Nanobody recognition of a nicotinate-nucleotide adenylyltransferase: substitutions at the interface

Target, probable nicotinate-nucleotide adenylyltransferase from Nitriliruptoria: MPARVGLLGGTFDPPHLGHLVVAESARVDLGLDEVRLLVAGDPWMKRTVGAPAHRVAMTRAAVAEDPHLSVDVRETARDGPTYTAQTLADLHADEPGTRWTFLLGADAVAALEQWHRPDDALAAAAFVAVTRPGHELHVAPRFADRVERLEVPRLEISSTDLRARYASGRSTRYLVPEAVDRYVRDHRLYVE
Starting binder, a nanobody: QVQLVESGGGLVQAGGSLRLSCAASGRTLSDYIIGWFRQAPGKEREFVAAIRWSDGSTYYADSVKGRFTISRDNAKNTVYLQMNSLKPEDTAVYYCAARGDDWPFGLGVEGFAYWGQGTQVTVSS

Computed backbone of the complex, before any changes:
Amino acid sequence: MPARVGLLGGTFDPPHLGHLVVAESARVDLGLDEVRLLVAGDPWMKRTVGAPAHRVAMTRAAVAEDPHLSVDVRETARDGPTYTAQTLADLHADEPGTRWTFLLGADAVAALEQWHRPDDALAAAAFVAVTRPGHELHVAPRFADRVERLEVPRLEISSTDLRARYASGRSTRYLVPEAVDRYVRDHRLYVE
Amino acid sequence: QVQLVESGGGLVQAGGSLRLSCAASGRTLSDYIIGWFRQAPGKEREFVAAIRWSDGSTYYADSVKGRFTISRDNAKNTVYLQMNSLKPEDTAVYYCAARGDDWPFGLGVEGFAYWGQGTQVTVSS
Repeated sequence: MPARVGLLGGTFDPPHLGHLVVAESARVDLGLDEVRLLVAGDPWMKRTVGAPAHRVAMTRAAVAEDPHLSVDVRETARDGPTYTAQTLADLHADEPGTRWTFLLGADAVAALEQWHRPDDALAAAAFVAVTRPGHELHVAPRFADRVERLEVPRLEISSTDLRARYASGRSTRYLVPEAVDRYVRDHRLYVE
Repeated sequence: QVQLVESGGGLVQAGGSLRLSCAASGRTLSDYIIGWFRQAPGKEREFVAAIRWSDGSTYYADSVKGRFTISRDNAKNTVYLQMNSLKPEDTAVYYCAARGDDWPFGLGVEGFAYWGQGTQVTVSS
């Protein structure tokens, strides 16, 4: 049977339970063998890291004990702009026969027309818009039949709030995995 | 749901300065990164500068470091790009864009889901 693998893109600065709940819910509801947390290769982040990226290390810590979740770091190693169509093409080249599912939020779905070569990306994977219950999804009409909708529990946890909590010494209990919290504290991330 | 409107473009002599503005509406920006991109005719859009709204952290492309400064005004919900020591190579349409700080739903530049209509900057010799 061909592997069925989901891709969940994120900055993961830090990763948190909100990310993991979406990943696991999508895996189960879509019947995927795994979901890979694809660590975003933001151009500015590549230049500020002198050692292995802390975001990669935290994301690995977040999923270390889950056999169905994994980390893909290919984007953190790229020079220049990153495009989903190219990333999917590279994944197909590296893992022929794998069936990819790309998971998006509502904002990204609304902007699909503006992506680089969006038709190539949509041909290379199943695209699934993950939403909170009761939230509307706006898809450009020409893509409407090529994007599936999935409602998942989306916790109101944000990396922005977590970074503020670390900076102020507020508790992050039950918001991040313990291994991530330990990594953040050991490396004194988000404190000044 | 975030609407972005650029202004401040125009014609300027090499060595001169311009300040671009990006006014945002529709949603608070607290969970967003706001960026400036530019596109010269026949070229791909390229990253110029970004600011993380939550803590004010800034990021710059190598080609503009030391010449351009991005800043924000929380009260006006506005981002600025101060462009100094302009060169003819800076000629482009400049776009303001926004992405989620926590959940980039495209990779790299495609994580910027909201875009303005652009403002032309022309630097003459």

Residues are numbered sequentially along each chain. The target belongs to an enzyme family that makes a dinucleotide precursor of NAD. All structures and effects below are computed by a structure prediction model, and no experiment has confirmed them.

The modelled site combines three surfaces. One is polar and includes the target's H16, H19, S159, T160 and R163. The second is a largely nonpolar strand region around L8, L38, F102, L103, L104 and V130. The third is the exposed ring of W44. In the starting binder, CDR3 covers most of the site: D101 and D102 face the polar patch, W103 to L107 run along the strands, and E110 reaches T84 and H116. I33 in CDR1 and F112 in CDR3 lie against W44, while R52 in CDR2 pairs with D13. Each round modifies the current best design, called the parent.

1. Round 1 tests D102S, in CDR3. The substitution is expected to reduce affinity, so the parent stays. In the parent, the D102 side chain hydrogen-bonds to the target's H16, H19 and S159, including the S159 backbone. S102 makes none of these bonds and only approaches D107. The binder's D101 also loses T160 and R163. Serine is shorter and uncharged, which probably leaves the polar patch unanswered.

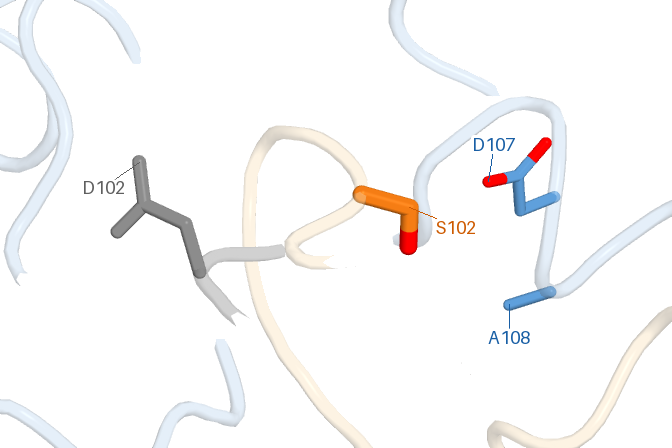
D102S, with the old binder laid onto the new pose: old side chain gray, new one orange, and target residues D107 and A108 blue. Each close-up shows one of several predicted models, with close polar atoms joined by dashes; a bond that most other predictions lack is treated as absent in the text.

2. Round 2 tests I33V, in CDR1. Affinity is expected to stay about the same, and the parent is kept. Both side chains pack against the target's W44, and no other contact changes. Valine is slightly smaller but equally nonpolar, which likely suffices beside this ring.

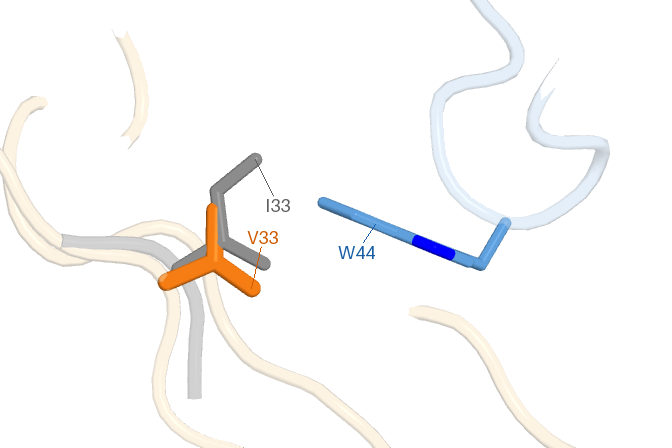
I33V beside target residue W44.

3. Round 3 tests D102A, at the position seen in round 1. It is expected to reduce affinity, and the parent remains. A102 has no lasting contact with the target, so the bonds to H16, H19 and S159 disappear. Elsewhere, the binder's R52 loses its salt bridge with D13, and L107 loses L38 and T87. Alanine cannot hydrogen-bond through its side chain, a likely reason for the loss.

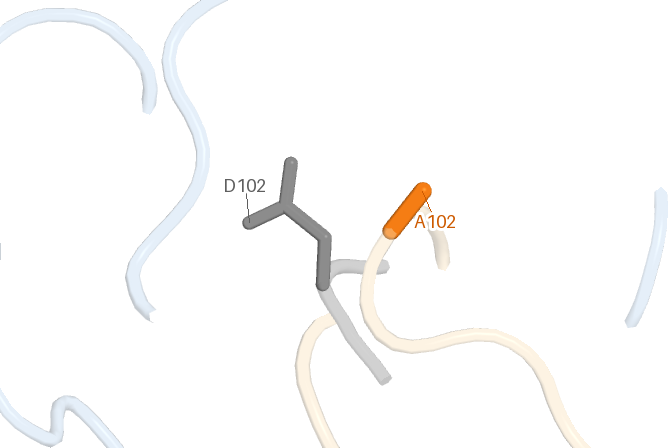
D102A, with the old binder laid onto the new pose; no target residue is close enough to be drawn.

4. Round 4 combines D31R + S54K + Y114I, in CDR1, CDR2 and CDR3. Together they are expected to reduce affinity greatly, so the parent stands. R31 comes only loosely near the target's E156, while K54 forms a salt bridge with D161. I114 loses the hydrogen bond and packing that Y114 has with D107. Further off, the binder's R52 loses D13, D102 loses H19, and L107 loses L38. One new salt bridge evidently does not offset these losses, but the round cannot say which substitution does the harm.

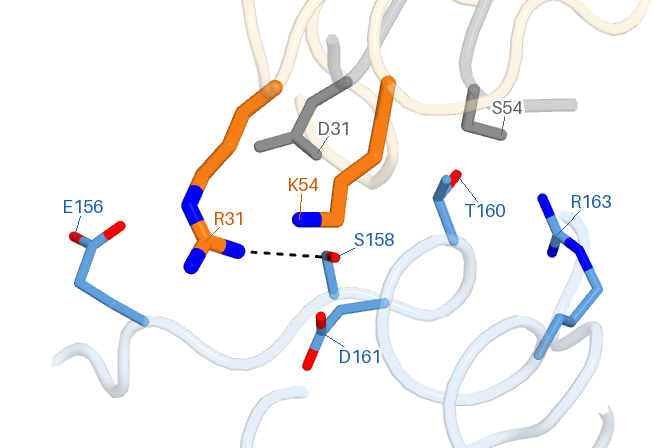
D31R and S54K near target residues E156, S158, T160, D161 and R163.

5. Round 5 tests Y114F, near the end of CDR3. Little change in affinity is expected, and the parent carries on. Y114 both hydrogen-bonds to and packs on the target's D107; F114 keeps only the packing. The two residues differ by a single hydroxyl, so that hydrogen bond probably contributes little here.

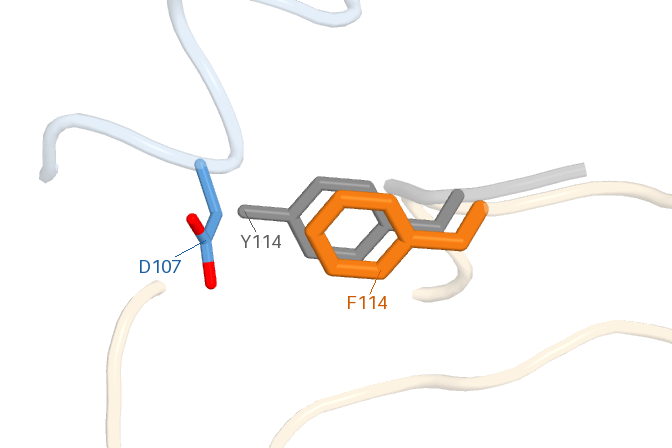
Y114F beside target residue D107.

6. Round 6 tests D101Y, in CDR3. A large reduction in affinity is expected, and the parent is retained. D101 hydrogen-bonds to the target's T160 and forms a salt bridge with R163. Y101 does neither, coming only near D107. The binder also shifts on the target, and the neighboring D102 loses H16, H19 and the S159 backbone. Tyrosine has no negative charge to pair with R163, which may be part of the problem.

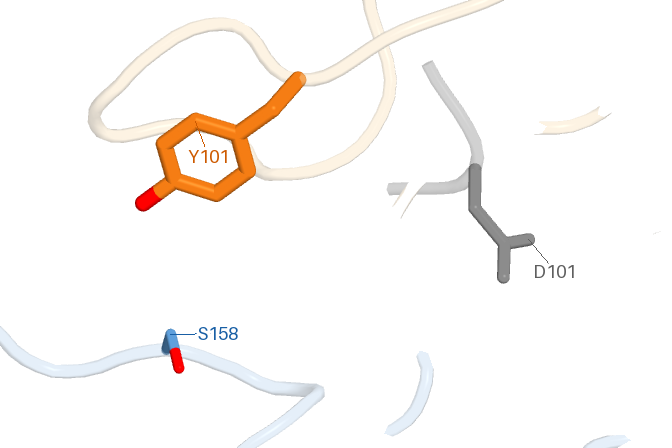
D101Y, with the old binder laid onto the new pose, near target residue S158.

7. Round 7 tests P104L, in the middle of CDR3. This one is expected to enhance affinity and becomes the new parent. P104 packs only on the target's G10. L104 packs on L103, L104 and V130, and its backbone hydrogen-bonds with the backbones of G9 and G105. The binder's D102 gains a backbone bond with T11, though it no longer packs on S159. A larger nonpolar side chain plausibly suits this nonpolar strand surface.

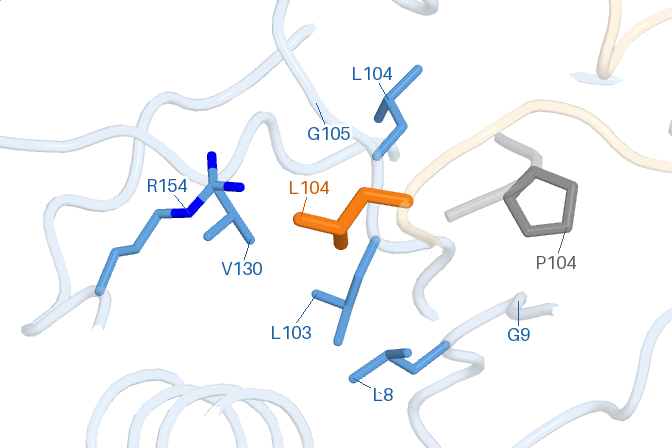
P104L, with the old binder laid onto the new pose, near target residues L8, G9, L103, L104, G105, V130 and R154.

8. Round 8 tests D31F, in CDR1. It is expected to reduce affinity, leaving the parent in place. In this parent, D31 hydrogen-bonds to the target's T160; F31 merely packs on it. New contacts elsewhere, from the binder's L104 to L8 and W115 to Q114, do not compensate. A nonpolar ring is probably a poor replacement for a charged side chain in this polar patch.

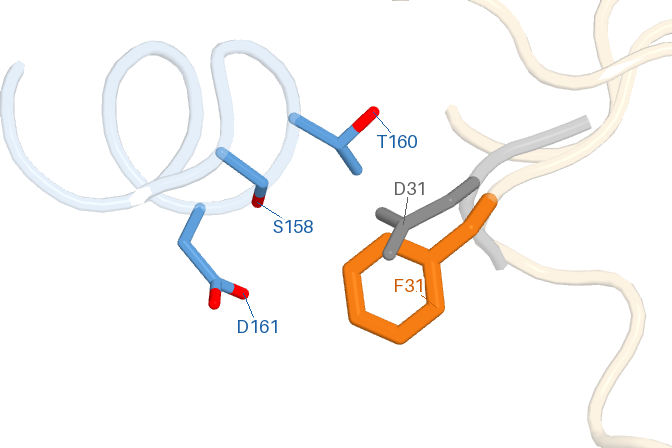
D31F near target residues S158, T160 and D161.

9. Round 9 tests L107W, in CDR3. Affinity is expected to fall, and the parent is unchanged. L107 packs on the target's L38, T84, T87 and F102, and its backbone hydrogen-bonds to T84. W107 gains packing on G9, A40, E75 and T82 and a hydrogen bond to E75, but gives up T84 and T87. The binder's W103 also loses L8 and G18, and D31 loses T160. Tryptophan may simply be too bulky for this spot.

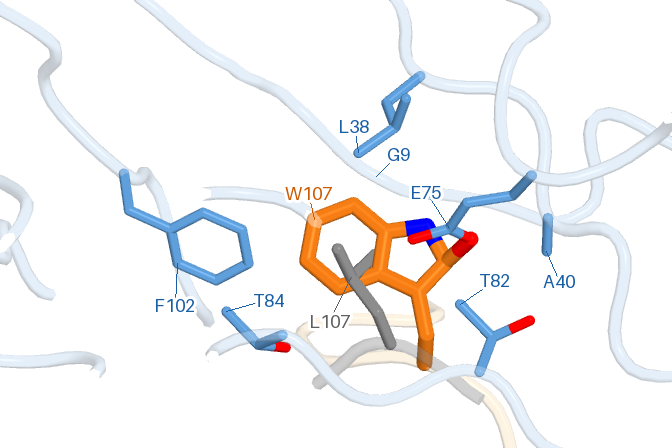
L107W near target residues G9, L38, A40, E75, T82, T84 and F102.

10. Round 10 combines R52F + D102K + G108A, one in CDR2 and two in CDR3. The set is expected to reduce affinity greatly, and the parent holds. In the parent, R52 has its salt bridge with the target's D13, D102 has its bonds to H16, H19, S159 and T11, and the G108 backbone hydrogen-bonds to T82. None of the three new residues is placed reliably, so their contacts cannot be read. Two charged side chains are replaced, one by its opposite, which may contribute, but the shares cannot be separated.

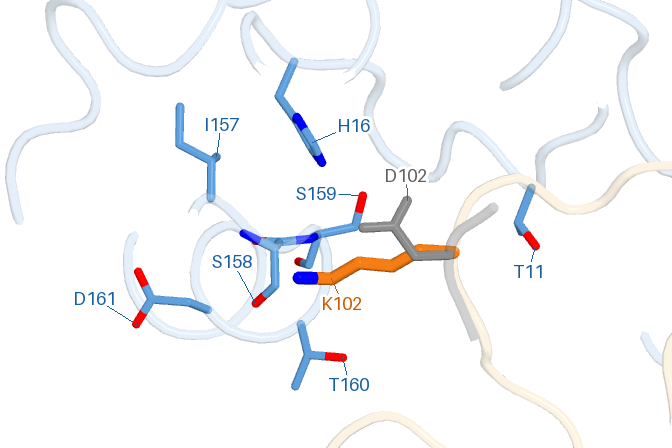
D102K, with the variant laid onto the earlier design's pose, near target residues T11, H16, I157, S158, S159, T160 and D161.

11. Round 11 tests L107S, at the position from round 9. Affinity is expected to hold roughly level, and the parent stays. S107 loses packing on the target's L38, T87 and F102, but its side chain hydrogen-bonds to E75 and T84, and the backbone bond to T84 survives. These polar contacts perhaps make up for the lost nonpolar ones.

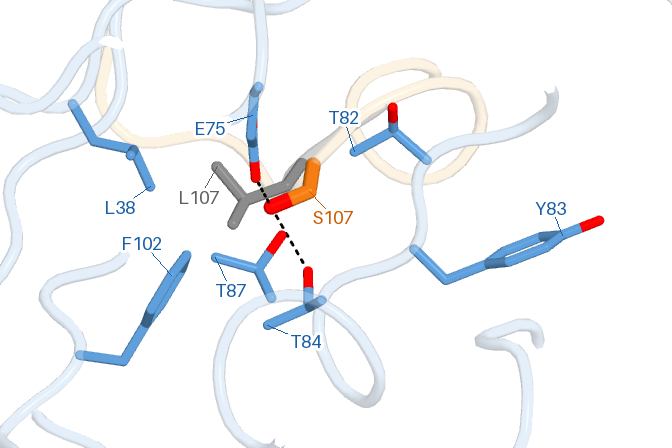
L107S near target residues L38, E75, T82, Y83, T84, T87 and F102.

12. Round 12 tests F112L, late in CDR3. The substitution is expected to reduce affinity, and the parent persists. Both F112 and L112 pack on the target's W44. Around them, the binder's Y59 loses W44, D31 loses T160 and S54 loses R163, while F37 gains W44. Leucine lacks an aromatic ring to set against tryptophan, a plausible cause.

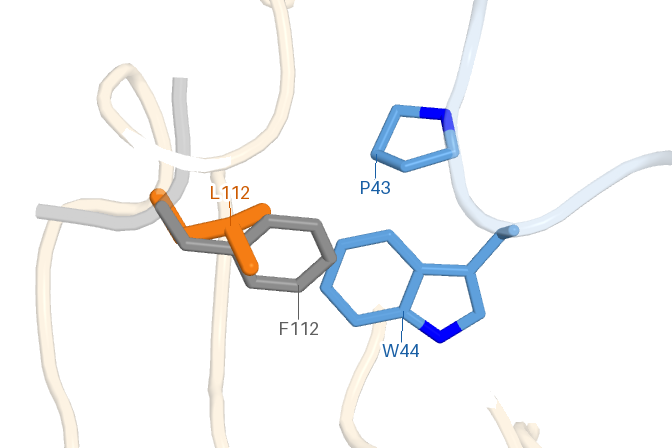
F112L near target residues P43 and W44.

13. Round 13 tests W103Y, in CDR3. It is expected to enhance affinity and is carried forward as the parent. W103 packs on the target's L8, G18, H19 and V22; Y103 keeps only H19 and V22. Elsewhere, the binder's F47 gains P43 and F105 gains T11, while S54 loses R163. The smaller aromatic ring may fit better, but the contacts do not fully explain the gain.

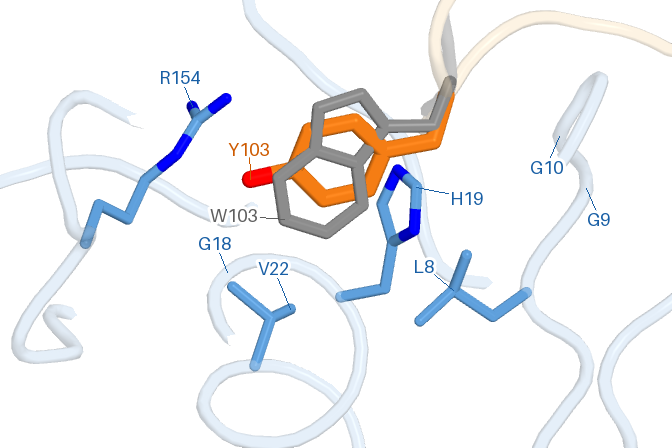
W103Y near target residues L8, G9, G10, G18, H19, V22 and R154.

14. Round 14 tests L107I, again at position 107. Affinity is expected to remain about the same, so the parent is not replaced. I107 keeps the packing on the target's L38, T84, T87 and F102 and the backbone bond to T84, and adds E75. The two side chains are equal in size and both nonpolar, consistent with the flat result.

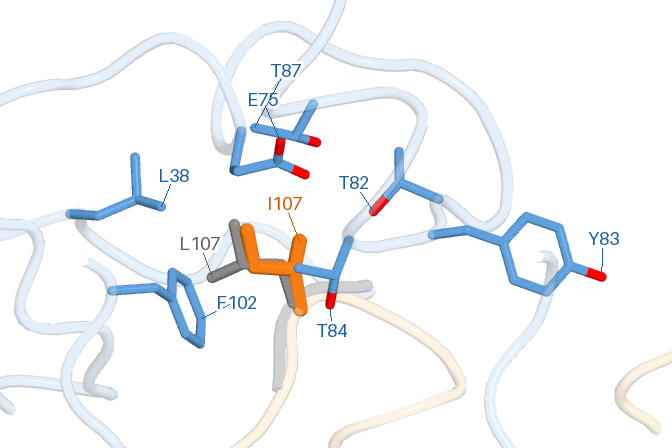
L107I near target residues L38, E75, T82, Y83, T84, T87 and F102.

15. Round 15 combines D101E + V109L + E110D, all in CDR3. Together they are expected to enhance affinity, and the triple variant becomes the parent. E101 keeps every contact of D101: the target's T11, T160 and R163. L109 adds packing on P81 to that on Y83. D110 keeps its bonds to T84 and H116, and its backbone gains one to W115. The binder's F47 loses P43 and W44, while S54 regains R163. Added nonpolar surface at 109 may help, but no substitution is isolated.

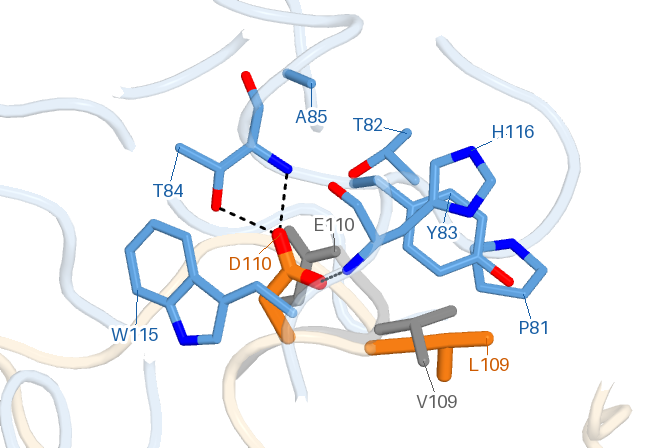
V109L and E110D near target residues P81, T82, Y83, T84, A85, W115 and H116.

Final design, the best overall: QVQLVESGGGLVQAGGSLRLSCAASGRTLSDYIIGWFRQAPGKEREFVAAIRWSDGSTYYADSVKGRFTISRDNAKNTVYLQMNSLKPEDTAVYYCAARGEDYLFGLGLDGFAYWGQGTQVTVSS

It carries D101E, W103Y, P104L, V109L and E110D, and is expected to have far higher affinity than the starting binder.

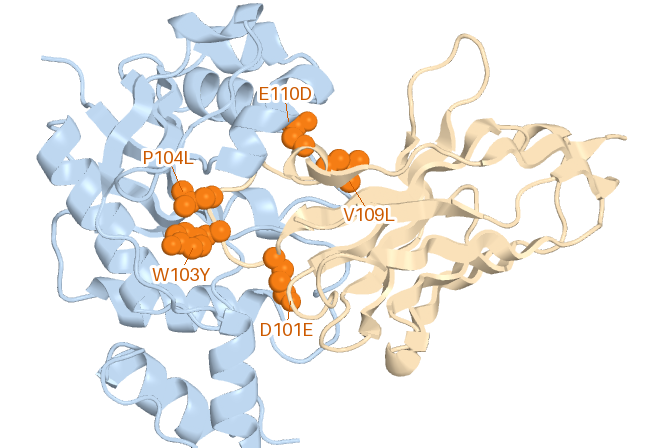
The whole final complex, target pale blue and binder pale orange, with the side chains that differ from the start as orange spheres.

What this target wants from a binder

The predictions favor a CDR3 that carries most of the interface. At 102, they favor aspartate, which reaches the target's H16, H19 and S159; serine and alanine both fall short. At 101, an acid facing T160 and R163 looks important: tyrosine fares very badly, while glutamate appears only within a favorable set. At 104, leucine is preferred to proline against the nonpolar strands. At 103, tyrosine is preferred to tryptophan beside H19 and V22.

Position 107 accepts leucine, isoleucine or serine, but not bulky tryptophan. Near W44, phenylalanine is favored over leucine at 112, while isoleucine and valine serve equally at 33. At 114, either tyrosine or phenylalanine suits D107. At 31, aspartate is preferred to phenylalanine near T160. Leucine at 109 and aspartate at 110 are promising but were never tested alone. The salt bridge from the binder's R52 to D13 seems worth keeping, though its loss was seen only alongside other changes. Above all, the predictions advise against removing acids that face the polar patch.